The target was a BrnT family toxin from Acetobacteraceae.

Target sequence: MFDWDDAKSDRCFAERGFDFAYAARLFLGDVLERVDDRHDYGETRIQAAGQIDGRPFMVVYTQRDDVTWIISARFMHQKEWNRWQE

Starting nanobody, numbered sequentially along the chain: QVQLVESGGGSVQAGGSLRLSCAASGSGFSILISGWYRQAPGKQRELVAAITSTGGTSYADFVKGRFTISRDNAKNTVYLQMNSLKPEDTAVYYCKAVVQFRSQPLERYDYWGQGTQVTVSS

The two are predicted to dock like this:
């Protein structure tokens, strides 16, 4: 199941024009994933890159048993999306 | 092992209604997200509606409030209520489920149903 911090989702909506419920649609399609090891978060964080309605998005999540916890979501720049597909 | 079986398709006149069902069978899984897609002859398959495990829904722009996606967790079943049907809604409708197995919580698996025909005549 999906879950997230509601305040983070509300800020994403206010700042970027979509919330985490919308971003969760990423997982319906094909997704490219990398472990986010830039820091010791105390948990494994995963970067998921994919498309929603043909537009590239990045979702960072952590898996907590059967809960896919969405941490952040943003549009991807086209150059970034192209590099993920190489 | 998961199987998806669609039902509820058929022929109706324009303005009519149909309710599609997608029942998931198997064990040891949970559904993360489900979607209804459609494909008309000579066209690409397109997303119609999606629903998450938490009940969040989204719809393609062409739906314009005519369709409603819902789920029954006790039956592992996802529904598409289609109202005010138009001839351009004629297509084979497919359900898709993205599942997680408890034994492999970081893995996601995609399953598709066989499709159900919806035909809307003027």
């Amino acid at each position: 199941m999906f879950d997230w911090d509601d305040a983070k989702s509300d800020r994403c909506f206010a700042e970027r024009g979509f919330d985490f419920a919308y971003a969760a649609r990423l997982f319906l399609g094909d997704v490219l994933e990398r472990v986010d090891d830039r820091h010791d978060y105390g948990e494994t964080r995963i970067q998921a890159a994919g498309q929603i309605d043909g537009r590239p998005f990045m979702v960072v999540y952590t898996q907590r048993d059967d809960v896919t916890w969405i941490i952040s979501a943003r549009f991807m720049h086209q150059k970034e999306w192209n590099r993920w597909q190489e | 092992q998961v199987q998806l079986v669609e039902s509820g398709g058929g022929s109706v006149q324009a303005g009519g209604s149909l309710r599609l069902s997608c029942a998931a069978s198997g064990s040891g899984f949970s559904i993360l997200i489900s979607g209804w897609y459609r494909q008309a002859p000579g066209k690409q398959r397109e997303l119609v509606a999606a629903i998450t495990s938490t009940g969040g829904t989204s719809y393609a722009d062409f739906v314009k409030g005519r369709f409603t996606i819902s789920r029954d967790n006790a039956k592992n079943t996802v529904y598409l209520q289609m109202n005010s049907l138009k001839p351009e809604d004629t297509a084979v409708y497919y359900c898709k489920a993205v599942v997680q197995f408890r034994s492999q919580p970081l893995e996601r698996y995609d399953y598709w149903g066989q499709g159900t025909q919806v035909t809307v005549s003027s």

All structures and binding effects were predictions from computer-generated models, not measurements.

## Trial 1: G35F and S53M

G35F in CDR1 and S53M in CDR2 were together predicted to diminish binding sharply. Gly35 had only grazed target Leu28, while Ser53 had packed against target Met1 and hydrogen-bonded to the Phe2 backbone. The variant had no reliable pose, so neither larger side chain could be singled out, and the starting design remained the running best.

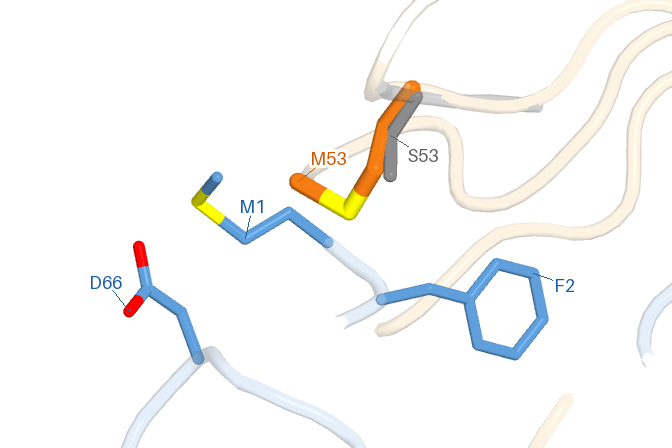
S53M overlaid on the earlier pose near target Met1, Phe2 and Asp66, with the old side chain gray, the new one orange and target residues blue. Throughout, dashed lines are the polar contacts of just the one model drawn; the discussion ignores those that don't recur across predictions.

## Trial 2: R102Y

With R102Y in CDR3, the modelled interaction got stronger. Arg102 had made no lasting contact, whereas Tyr102 packed against target Asp66. The ring may have offered a firmer surface than the flexible arginine. This variant became the running best.

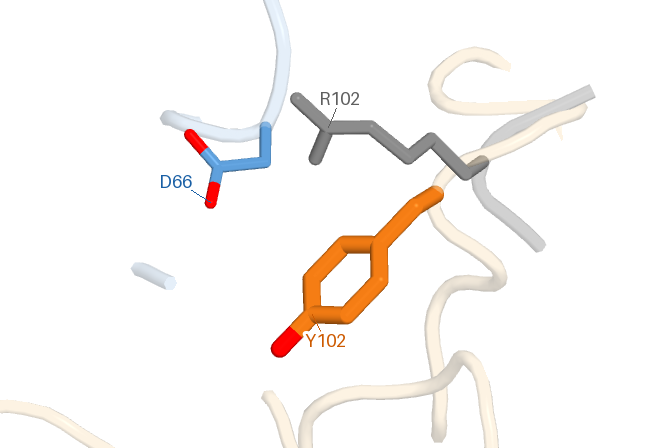
R102Y beside target Asp66.

## Trial 3: G35M and T52S

Combining G35M with T52S in CDR2 ranked far worse and was discarded. The model could not place this variant with confidence. Serine lacked the methyl group of Thr52, which had packed against target Phe2, while methionine added bulk near target Leu28. Either change could have been responsible.

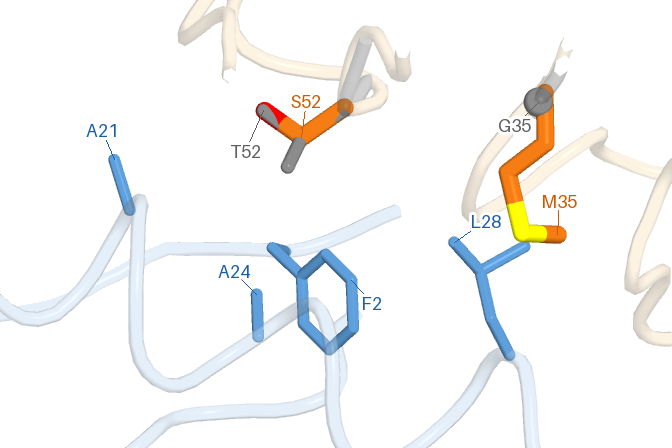
T52S and G35M overlaid on the earlier pose near target Phe2, Ala21, Ala24 and Leu28.

## Trial 4: L32Y and S58K

The predicted effect of L32Y in CDR1 with S58K in CDR2 was strongly negative, and both were dropped. Leu32 had rested against target Met1 and Phe2, and Ser58 had hydrogen-bonded to target Arg25. No dependable pose emerged. Tyrosine may have crowded the former site, or lysine may have been repelled by the arginine.

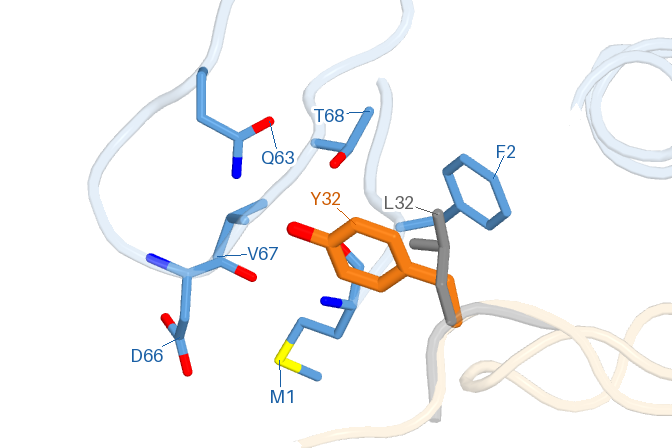
L32Y overlaid on the earlier pose near target Met1, Phe2, Gln63 and Thr68.

## Trial 5: Q100R and Y102R

The CDR3 mutation Q100R, paired with the reversion Y102R, ranked much worse than the running best. Arg100 kept the glutamine's hydrogen bond to target Thr68 but lost that to the Met1 backbone, and the reversion removed the packing on target Asp66. Binder Leu106 also left target Gln63, and binder Thr54 traded packing on target Phe2 for a bond to its backbone. The CDR3 losses probably outweighed that new bond.

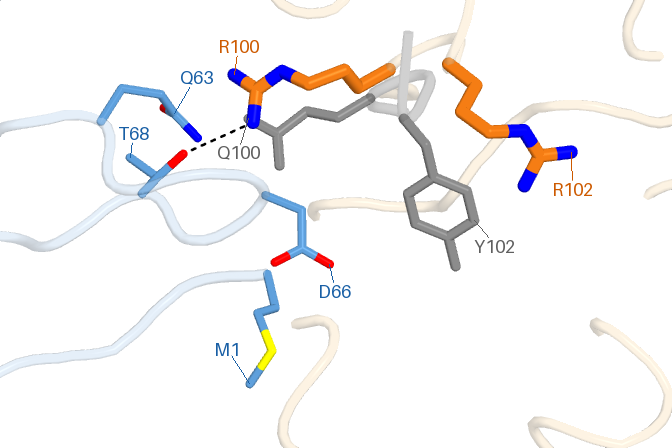
Q100R and Y102R with target Met1, Gln63, Asp66 and Thr68.

## Trial 6: T54Y

T54Y in CDR2 made the modelled interaction much weaker and was not kept. Thr54 had packed against target Phe2; tyrosine did too, while also reaching Trp4 and hydrogen-bonding to Asp6. Binder Gln100, however, lost its bond to the target Met1 backbone. The ring may have shifted the fit, but the contacts alone did not explain so large a decline.

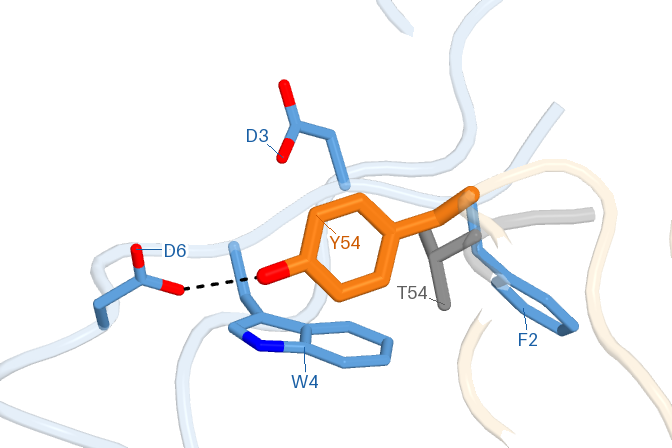
T54Y with target Phe2, Asp3, Trp4 and Asp6.

## Trial 7: T52V and P105N

T52V, together with P105N in CDR3, was predicted to boost binding, giving a new running best. Val52 kept the threonine's packing on target Phe2 and added Trp4. Replacing a hydroxyl with a methyl plausibly suited these aromatic neighbors, although neither mutation was tested alone. Pro105 had only brushed target Gln63 and Asp65, and Asn105 had no regular partner. The gain came even though binder Thr54 lost its packing on target Phe2 and binder Gln100 its bonds to target Met1 and Thr68.

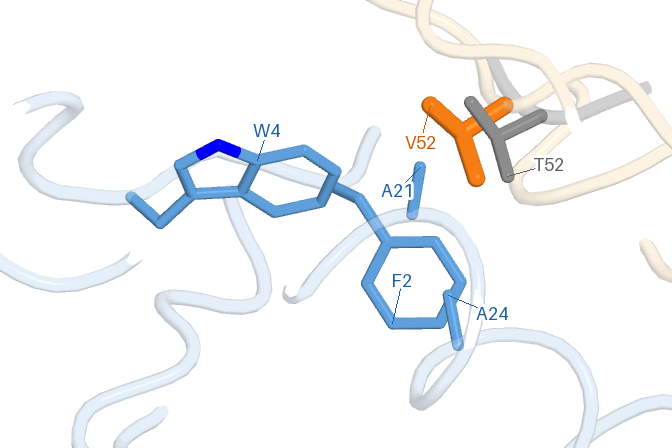
T52V with target Phe2, Trp4, Ala21 and Ala24.

## Trial 8: Y102E and R108G

Y102E and R108G, both in CDR3, ranked far worse and were set aside. Tyr102 no longer held a steady contact in the running best, but Arg108 had packed against target Phe27, formed a salt bridge with Glu33 and hydrogen-bonded to Tyr61. Glycine could do none of this, a likely reason that no credible pose was found, though the added glutamate may have contributed.

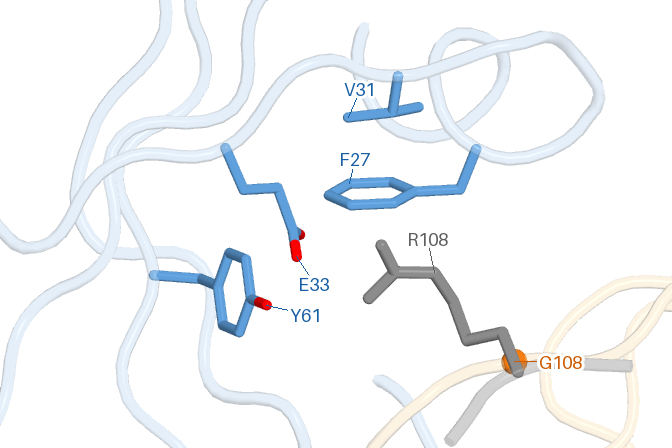
R108G overlaid on the earlier pose near target Phe27, Val31, Glu33 and Tyr61.

## Trial 9: L32I and R108Y

Introducing L32I with R108Y had a large negative predicted effect, leaving the running best unchanged. The variant's placement was uncertain. Tyr108 could not reproduce the arginine's salt bridge with target Glu33, and isoleucine, branching closer to the backbone than Leu32, may have fitted target Met1 and Phe2 less well.

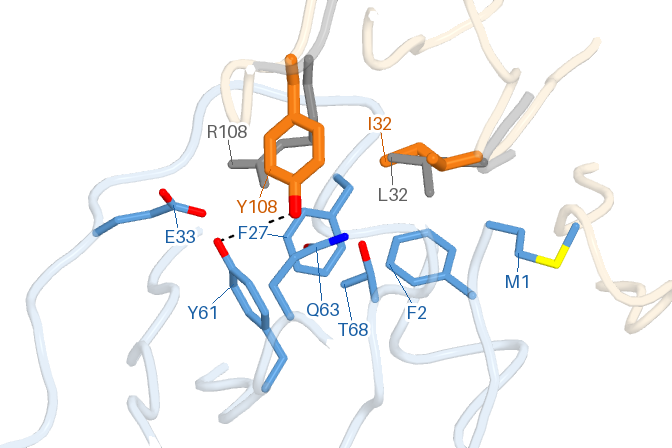
R108Y and L32I with target Met1, Phe2, Phe27, Glu33 and Tyr61.

## Trial 10: S30N and I33V

The modelled interaction got weaker with the CDR1 mutations S30N and I33V, so neither was retained. Ser30 had skimmed target Met1, and Asn30 instead hydrogen-bonded to target Asp66. Ile33 had spanned target Phe2, Ala24 and Leu28, but the shorter valine reached only Leu28.

Nearby, binder Val52 exchanged target Phe2 for Ala24, binder Thr54 gained packing on target Phe2 and Trp4, and binder Leu47 and Ala50 left target Arg25. The new contacts apparently did not make up for the lost hydrophobic packing.

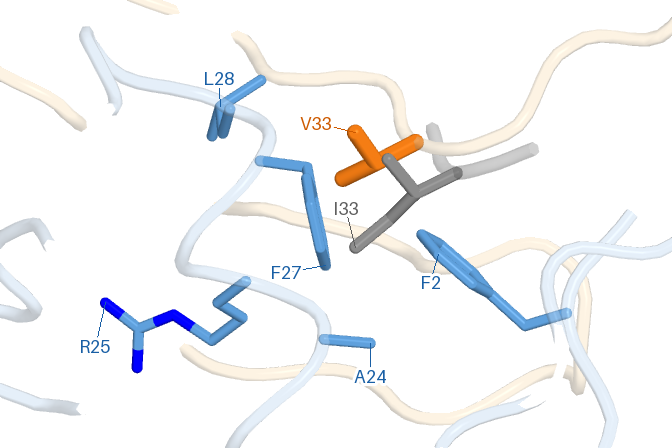
I33V with target Phe2, Ala24, Arg25, Phe27 and Leu28.

## Trial 11: S53L and Q100N

S53L with Q100N ranked worse and was not carried forward. Leu53 still packed against target Met1 but lacked the serine's hydrogen bond to the Phe2 backbone. Gln100 had made only glancing contacts by then, and Asn100 made no steady ones, so the lost bond seemed the likelier cause.

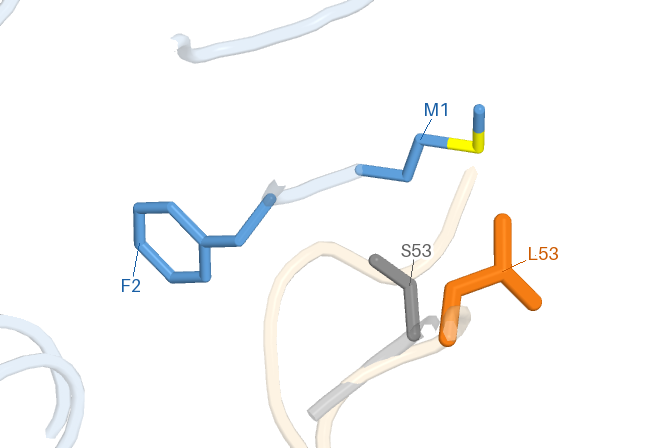
S53L beside target Met1 and Phe2.

## Trial 12: G35F

On its own, G35F was predicted to diminish binding greatly and was rejected. As with both earlier variants that enlarged Gly35, no trustworthy pose resulted. This suggested little room for a large side chain there, whether against target Leu28 or within the nanobody itself.

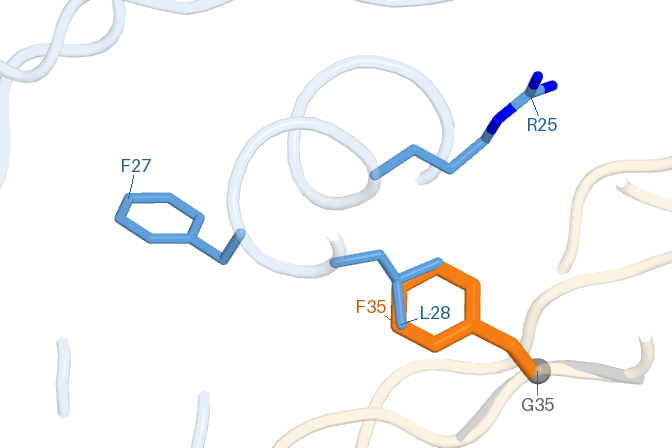
G35F overlaid on the earlier pose near target Arg25, Phe27 and Leu28.

## Trial 13: R108W

R108W ranked far below the running best and was discarded. Tryptophan offered a broad ring for target Phe27 but no charge for Glu33, and the model found no convincing pose. Together with the glycine and tyrosine variants, this single mutation suggested that the site depended on arginine's charge and reach.

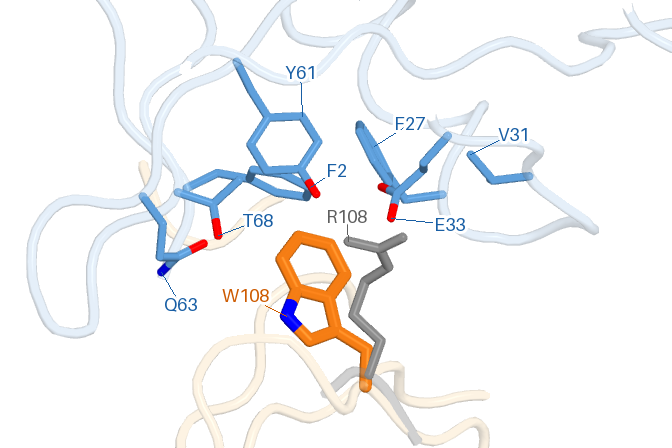
R108W overlaid on the earlier pose near target Phe27, Val31, Glu33 and Tyr61.

## Trial 14: T54W and K96I

For T54W with K96I in CDR3, the modelled interaction got far weaker, and the pair was dropped. Thr54 had been resting on target Asp3, and Lys96 had hydrogen-bonded to the target Leu28 backbone, which an isoleucine side chain could not do. With the pose unresolved, the missing bond could not be separated from the added bulk.

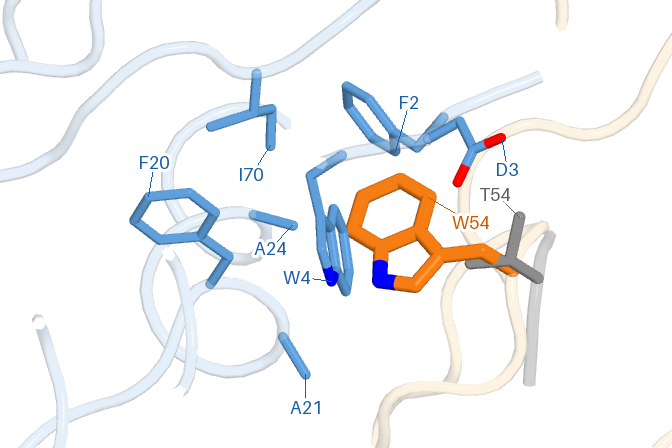
T54W overlaid on the earlier pose near target Phe2, Asp3, Trp4 and Phe20.

## Trial 15: T54W and Y59W

Pairing T54W with Y59W in CDR2 had a negative predicted effect, so the running best stood. Trp54 packed against target Phe2 and Trp4 in place of Asp3, while Trp59 lost the tyrosine's faint contact with target Arg25. Binder Val52 left target Trp4, and both the packing of binder Ala50 and the hydrogen bond of binder Ser58 to target Arg25 disappeared. As with Tyr54, new aromatic contacts seemed to come at the expense of existing ones.

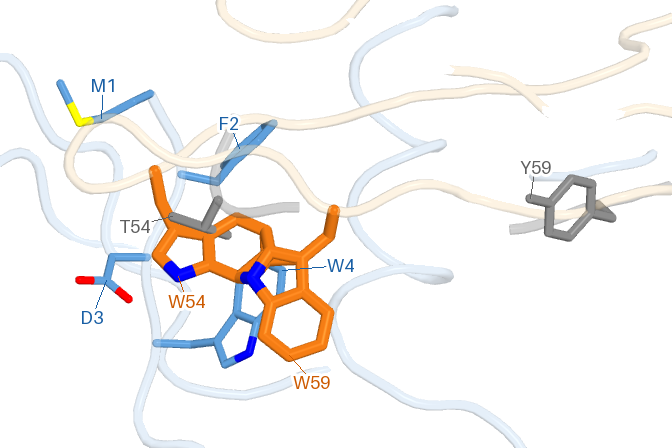
T54W and Y59W with target Met1, Phe2, Asp3 and Trp4.

## Trial 16: S34T and T54S

S34T in CDR1 and T54S were predicted to boost binding, and both were kept. Neither serine nor threonine at position 34 engaged the target steadily. Ser54 replaced the threonine's packing on target Asp3 with a hydrogen bond to the Phe2 backbone. The smaller side chain may have let the loop settle closer, although an indirect contribution from Thr34 remained possible.

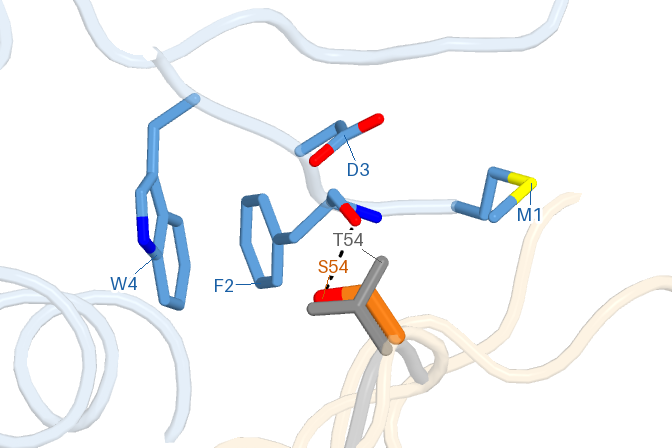
T54S with target Met1, Phe2, Asp3 and Trp4.

## The final design

The overall best carried S34T, T52V, T54S, R102Y and P105N. It ranked far better than the start, and its interface was predicted with confidence.

Final sequence: QVQLVESGGGSVQAGGSLRLSCAASGSGFSILITGWYRQAPGKQRELVAAIVSSGGTSYADFVKGRFTISRDNAKNTVYLQMNSLKPEDTAVYYCKAVVQFYSQNLERYDYWGQGTQVTVSS

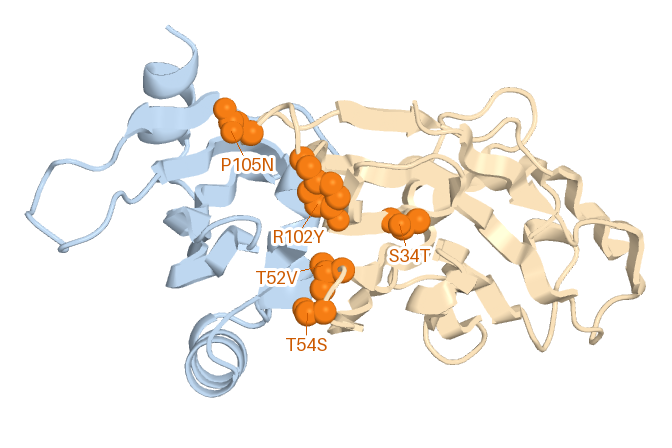
The whole final complex, with the target pale blue, the binder pale orange and side chains that differ from the start as orange spheres.

The predictions favored aliphatic side chains against the target's hydrophobic surface: binder Leu32 on Met1 and Phe2, Ile33 across Phe2, Ala24 and Leu28, Val52 on Phe2 and Trp4, and Val98 on Leu28. Binder Leu47 and Ala50 packed against target Arg25, and Leu106 against target Gln63. Tyrosine was preferred to arginine at binder position 102, though its contact did not persist.

Polar anchors completed the modelled interface. Small serines at binder positions 53 and 54 bonded to the target Phe2 backbone, Ser58 to target Arg25, and Lys96 to the target Leu28 backbone. Binder Arg108 lay against target Phe27 and paired with Glu33.

The predictions argued most clearly against replacing binder Arg108, adding bulk at Gly35 or placing a large aromatic at position 54. On evidence from paired mutations only, they also favored keeping Leu32, Ile33, Ser53, Ser58 and Lys96.